Reshaping a minibinder for KhpA

The target, the bacterial RNA-binding protein KhpA: MKELIEYIAASLVDDPTQVRVRQEWVGGKARLELWVAKEDMGRIIGKSGRVANAMRVLLRVAAAREGKQATLDVMEPR

The starting minibinder, 85 residues long: GTEEEIIIAEFNIFKKIFKALKKGLNGDVKEEFDLIKEFAEELAKVLMERAANGKKRSKDAGKNFKKFFKIILEVVLELFEMNKQ

Predicted structure:
């Protein structure tokens, strides 16, 4: 799950060295937090958030194949 | 270049499979399929731009897209099985 999101984000962004994914467990569900460089936020979110939403669908299905539930948050850059 | 040819070929295969599977789905899941298609298009554009521009990461663009294509296809098939009529 974490590795999937890391791989996707690193492939999309111009600066993969700033890609970070944190996974934590909240109530038995995985919560994935994604950071990218500020200049890469537009590519990760996409028009009307559709790229981010696609990543959420991919994560949801990948987690379901493992018998798990997962969510993705794209975090504000620091 | 060869990397661009790989990406184009894999994306064309994806489009054919995607179109066939989408016909068998109800409306709620069609939107999620559209999101995945748009994602695959965006990824193909990004990787082709890198390959065309000779950037450092362009050497593996075709291999990266093949890995993504496999993952995306597995997800699309699973989503289809979970939601077929």
């Amino acid at each position: 799950m974490k590795e999937l999101i890391e791989y996707i984000a690193a492939s999309l962004v111009d600066d993969p060295t700033q890609v970070r994914v944190r996974q934590e467990w909240v109530g038995g569900k995985a919560r994935l937090e994604l950071w990218v460089a500020k200049e890469d936020m537009g590519r990760i979110i996409g028009k009307s958030g559709r790229v981010a939403n696609a990543m959420r669908v991919l994560l949801r299905v990948a987690a379901a194949r493992e018998g798990k539930q997962a969510t993705l948050d794209v975090m504000e850059p620091r | 270049g060869t990397e661009e040819e790989i990406i184009i070929a894999e994306f064309n295969i994806f489009k054919k499979i995607f179109k066939a599977l989408k016909k068998g789905l109800n409306g709620d899941v069609k939107e999620e399929f559209d999101l995945i298609k748009e994602f695959a298009e965006e990824l193909a554009k990004v990787l082709m731009e890198r390959a065309a521009n000779g950037k450092k990461r362009s050497k593996d663009a075709g291999k990266n897209f093949k890995k993504f294509f496999k993952i995306i296809l597995e997800v699309v098939l699973e989503l289809f099985e979970m939601n077929k009529q």

The site is mostly helical. Target L4, Y7, I8, L12, A54, V57, L58 and V61 form a largely nonpolar surface, bordered by R43, R50, R60 and R65, with a loop at V13 and D14. The binder meets it with helices 2 and 3 and the loop between them. All structures and binding effects here are computed, not measured, and may be mistaken.

Each design makes swaps in the parent, the best binder so far.

1. Problem: Is my colleague right that E32->R, V46->S and I71->T make binding poorer? Solution: Yes, predicted binding is far weaker, with no reliable pose. In the parent, E32 pairs with target R60, V46 rests on target L12 and R43, and I71 covers target L4 and Y7. Reversing a charge while shrinking two nonpolar side chains plausibly costs too much.

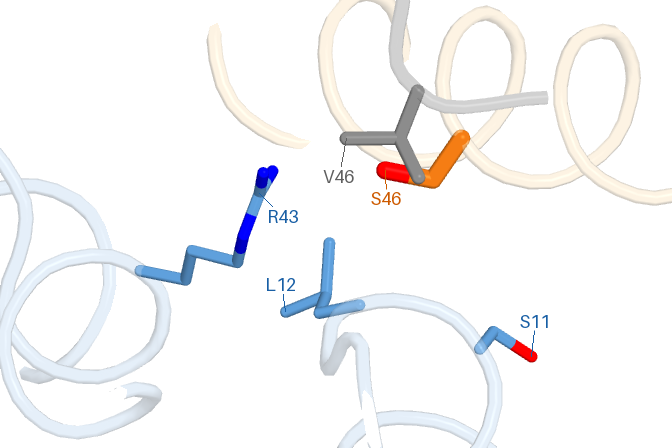
V46->S near target S11, L12 and R43, with the old side chain gray, the new one orange and target residues blue. Throughout, dashed lines are the polar contacts of just the one model drawn; the discussion ignores those that don't recur across predictions.

2. Problem: Will F68->L and V75->L let the binder engage more strongly? Solution: Yes, by prediction, and this becomes the parent. V75 touches target L58 and V61; the longer leucine also reaches L4 and A62, probably filling that nonpolar patch better. L68 keeps target Y7 and I8 but gives up S11, and binder N64 loses its backbone hydrogen bond to Y7.

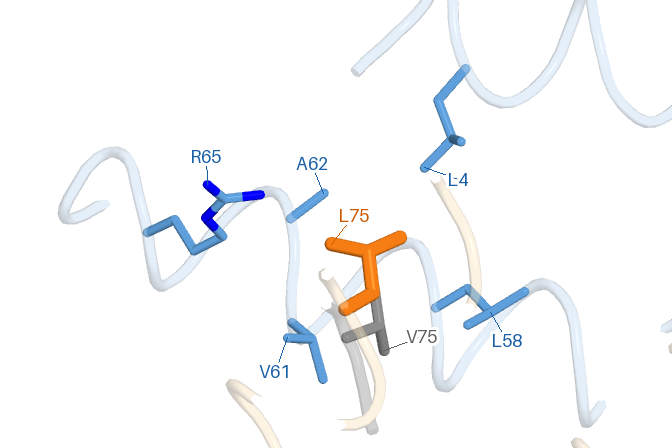
V75->L among target L4, L58, V61 and A62.

3. Problem: Does the variant with I8->K, E42->V and F65->A retain less affinity? Solution: No, it is predicted to hold more, and these swaps carry forward. Binder positions 8 and 65 make no steady target contact, and 42 goes from brushing target L12 and R43 to brushing L12 alone. The contacts do not explain the gain.

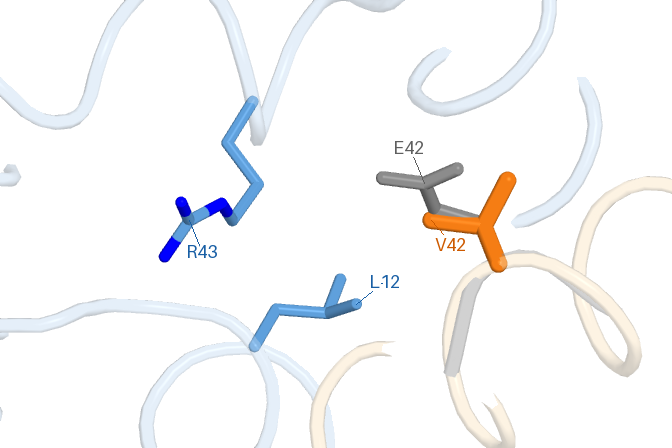
E42->V beside target L12 and R43.

4. Problem: How would E32->D, L35->M, I36->L and L75->Q change the interaction? Solution: They are expected to weaken it, so the parent stays. D32 and L36 keep the old contacts, while M35 slips off target R50. Q75 keeps target L58 but loses L4, V61 and A62, suggesting that a polar amide suits this greasy patch poorly.

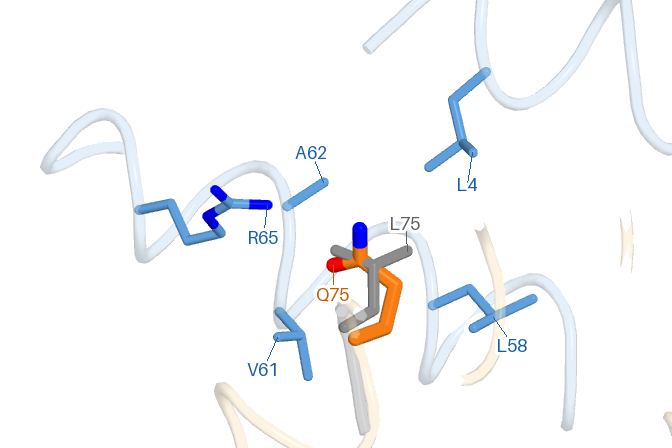
L75->Q among target L4, L58, V61 and A62.

5. Problem: Suppose F39->K and L79->V were introduced. What would happen to binding? Solution: It would probably weaken greatly. F39 nestles among target I8, L12, V51, A54, M55 and L58. With lysine the pose shifts: K39 lies against target A54, V57 and L58, V79 trades target V61 for R65, and binder E32 loses its salt bridge. A charge is likely unwelcome in the nonpolar hollow that F39 occupies.

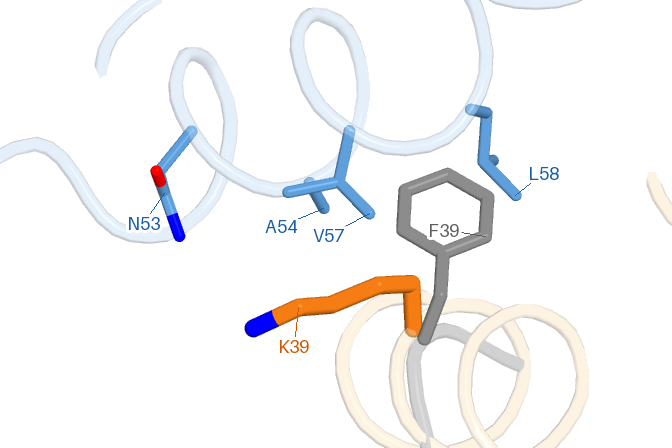
F39->K near target A54, V57 and L58, with the old binder laid onto the new pose.

6. Problem: My colleague expects poorer binding from L35->I, F39->Y, R57->T and E78->I. Do you agree? Solution: Yes, the prediction is much poorer. I35 and I78 keep the same partners. Y39 hydrogen-bonds to the backbone of target I8 but loses V51 and M55. T57 gives up arginine's hydrogen bonds to the backbone of target A10 and V13, and its packing on P16. Either loss could matter.

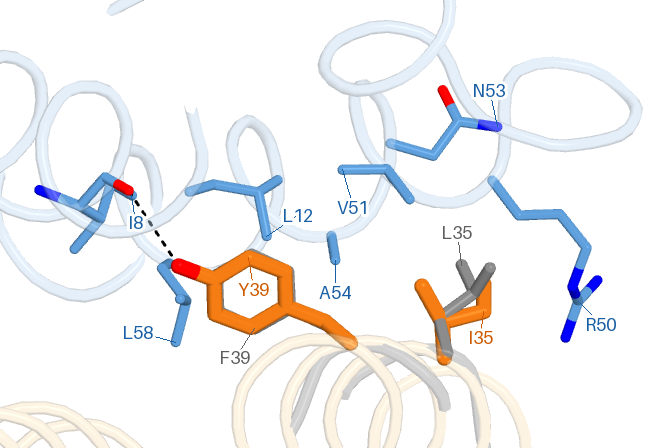
F39->Y and L35->I near target I8, L12, R50 and A54.

7. Problem: Will D34->Y, E38->L, L75->T and E78->D strengthen engagement? Solution: No, modelled binding is far weaker, and no dependable pose emerges. In the parent, D34 grazes target R50 and E38 forms a salt bridge with it, while L75 and E78 both lean on target V61. Removing both acids near that arginine and shortening the helix 3 side chains may each contribute.

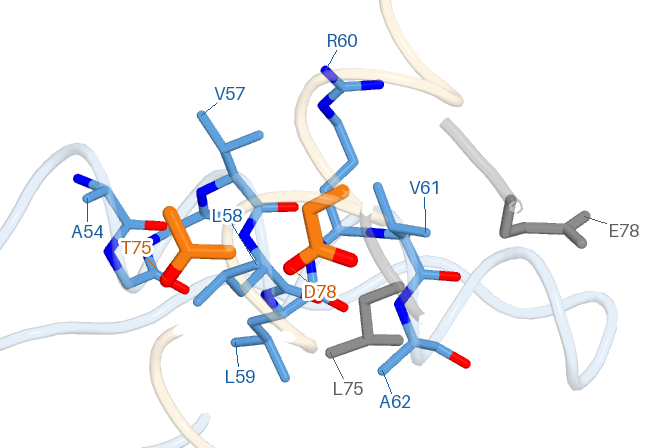
L75->T and E78->D near target L58, V61 and A62, with the variant laid onto the parent's pose.

8. Problem: Do E38->R, L47->K, R57->K and L68->I leave less affinity? Solution: Yes, less is predicted. R38 replaces the salt bridge to target R50 with a nearby like charge. K57 makes no steady contact, suggesting that positive charge alone cannot replace arginine's forked hydrogen-bonding tip. K47 still only grazes target S11, and I68 adds target I8 to its Y7 contact.

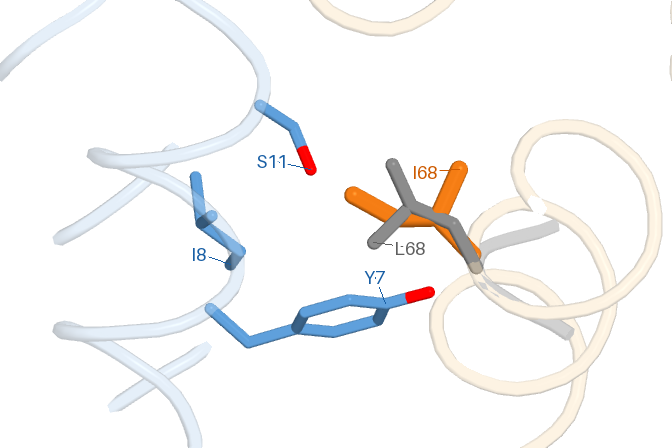
L68->I beside target Y7, I8 and S11.

9. Problem: How would F39->M, R50->Q and N64->Q affect the interaction? Solution: They likely would not change it, and the parent stays. M39 remains nonpolar but touches only target I8 and A54. Q50 loses hydrogen bonds to the backbone of target S11 and V13, but also removes a like charge near target R43. Q64 merely brushes target Y7. New packing by binder E38, V42 and I72 may offset the losses.

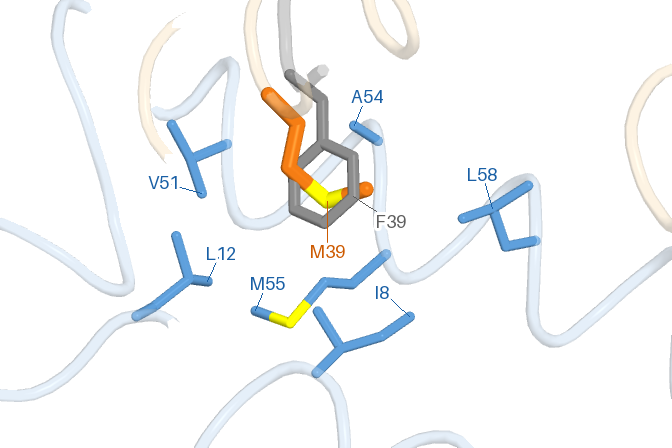
F39->M among target I8, L12, A54 and L58.

10. Problem: Suppose we introduce K67->Y, L75->M and L79->Y. What happens? Solution: Binding probably weakens. All three keep their target partners: Y7 for position 67, the patch around L58 for 75, and V61 for 79. Binder E78 leaves target V61 and forms a salt bridge with R65. Poorer fit is possible, but the contacts give no clear reason.

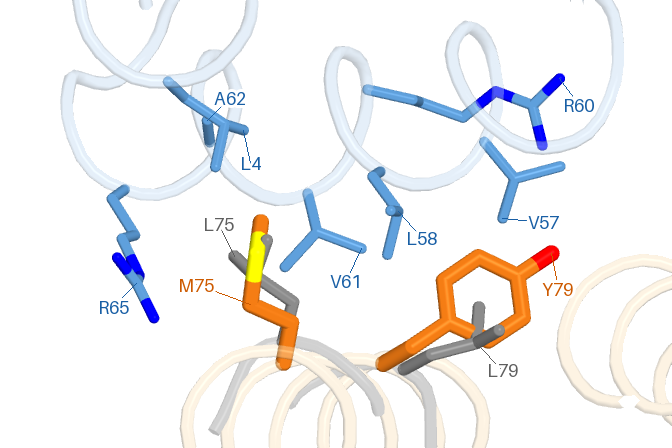
L75->M and L79->Y near target L4, L58, V61 and A62.

11. Problem: Is it true, as my colleague thinks, that F39->N and R57->N bind more poorly? Solution: Yes, far more poorly in the prediction. The pose shifts, leaving N39 on target A54 and V57, away from I8 and L12. N57 loses the backbone hydrogen bonds and just grazes target D14. A polar residue seems ill suited to the hollow, and asparagine may be too short to grip the loop.

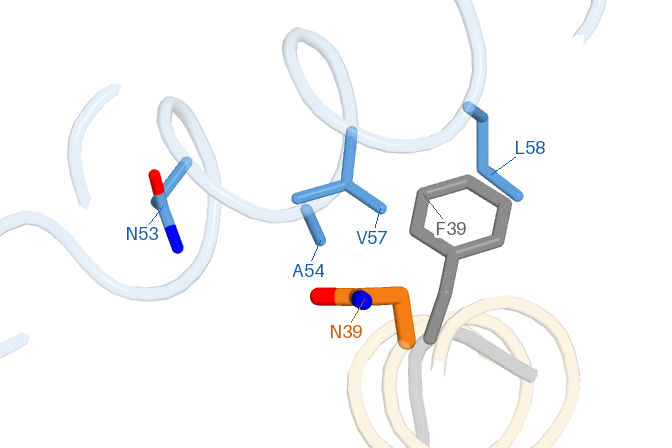
F39->N near target A54, V57 and L58, with the old binder laid onto the new pose.

12. Problem: Will E38->D, F39->L, N64->H and K67->N make the binder engage more strongly? Solution: Yes, computed binding improves, giving a new parent. D38 preserves the salt bridge to target R50. L39 keeps target I8, L12 and A54, so an aromatic ring appears unnecessary. H64 trades a backbone hydrogen bond to target Y7 for packing on Y7 and S11 and a hydrogen bond to S11, while N67 nearly leaves Y7. No single swap can take the credit.

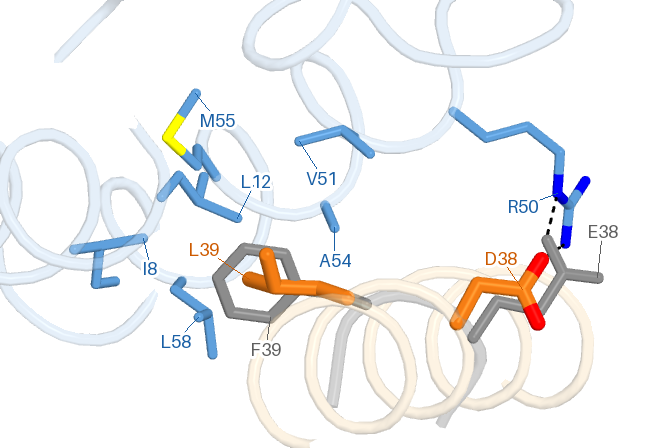
F39->L and E38->D near target I8, L12, R50 and A54.

13. Problem: Does the variant with E10->G and A40->L retain less affinity? Solution: Yes, it is predicted to retain less. Neither position touches the target steadily, before or after, so the contacts offer no explanation. Glycine may loosen helix 1, or leucine may crowd the binder's own fold.

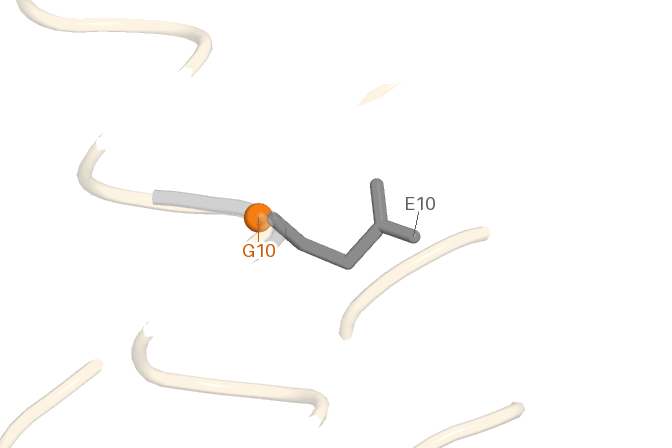
E10->G, with no target residue close enough to draw.

14. Problem: How would F11->L, L47->M and V76->A change the interaction? Solution: Little change is expected, and the parent stays. Binder positions 11 and 76 remain off the interface, and M47 gains only a glancing contact with target S11.

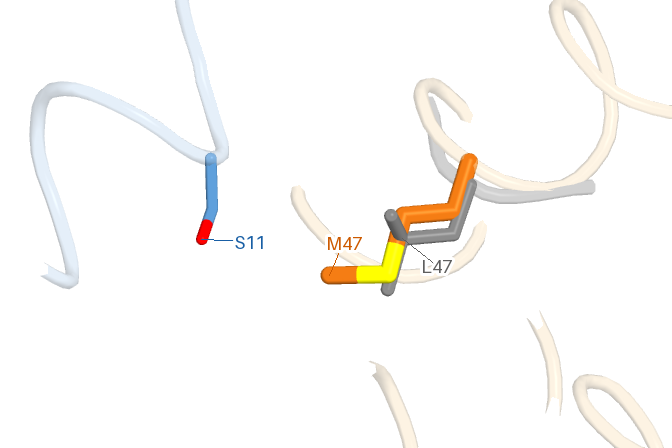
L47->M beside target S11.

15. Problem: Suppose E32->S, D34->G, N67->S and L79->F were made. What would binding do? Solution: It would probably weaken. S32 still touches target V57 but loses the salt bridge to R60. G34 still grazes target R50, though glycine may destabilize helix 2. S67 gains a hydrogen bond to target Y7, and F79 reaches target V57 as well as V61, but these additions apparently fail to compensate.

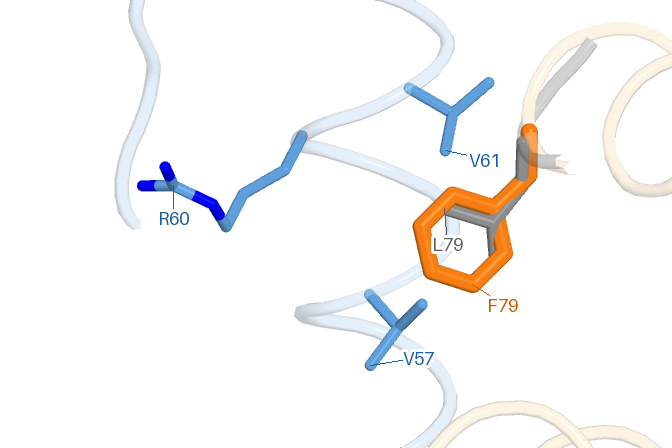
L79->F near target V57, R60 and V61.

16. Problem: My colleague thinks E5->K, F11->L, V46->I and H64->N give poorer binding. Is that so? Solution: No, predicted binding is comparable, and the parent stays. Binder positions 5 and 11 make no steady contact. I46 settles onto target L12, which valine only brushes, while N64 loses histidine's hold on target S11 and barely meets Y7. These effects may cancel, or both may be small.

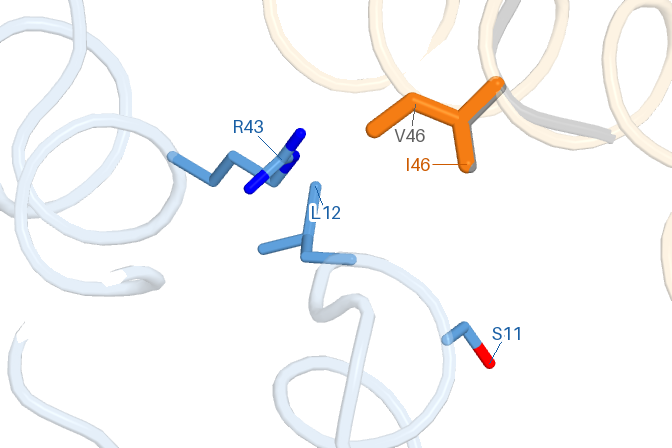
V46->I near target S11, L12 and R43.

The best overall is design 12, which also carries the swaps of designs 2 and 3 and is predicted to bind far better than the start.

Its sequence: GTEEEIIKAEFNIFKKIFKALKKGLNGDVKEEFDLIKDLAEVLAKVLMERAANGKKRSKDAGKHAKNLFKIILELVLELFEMNKQ

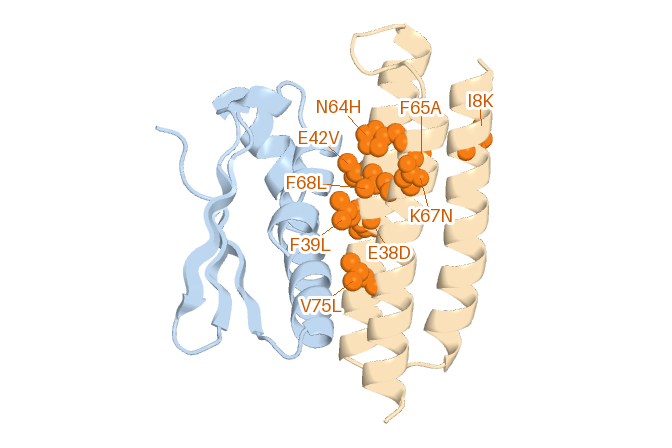
The final complex, with the target pale blue, the binder pale orange and side chains that differ from the start as orange spheres.

What does KhpA want from a binder? Because the swaps come in groups, each preference is an inference. The predictions favor a nonpolar center: leucine at binder position 75 against target L4, L58, V61 and A62, and leucine, phenylalanine or methionine at 39 against target I8 and A54. Binder L35, I36, L43, L68, I71, I72 and L79 complete the packing.

At the rim, they favor acids at binder 32 and 38, facing target R60 and R50, and arginine at 57 to hydrogen-bond with the backbone around target V13. Histidine at 64 fits against target Y7 and S11 but seems optional. They argue against polar or charged side chains at 39 and 75, positive charges at 32 and 38, and, more tentatively, aromatic rings at 79 and glycine within the helices.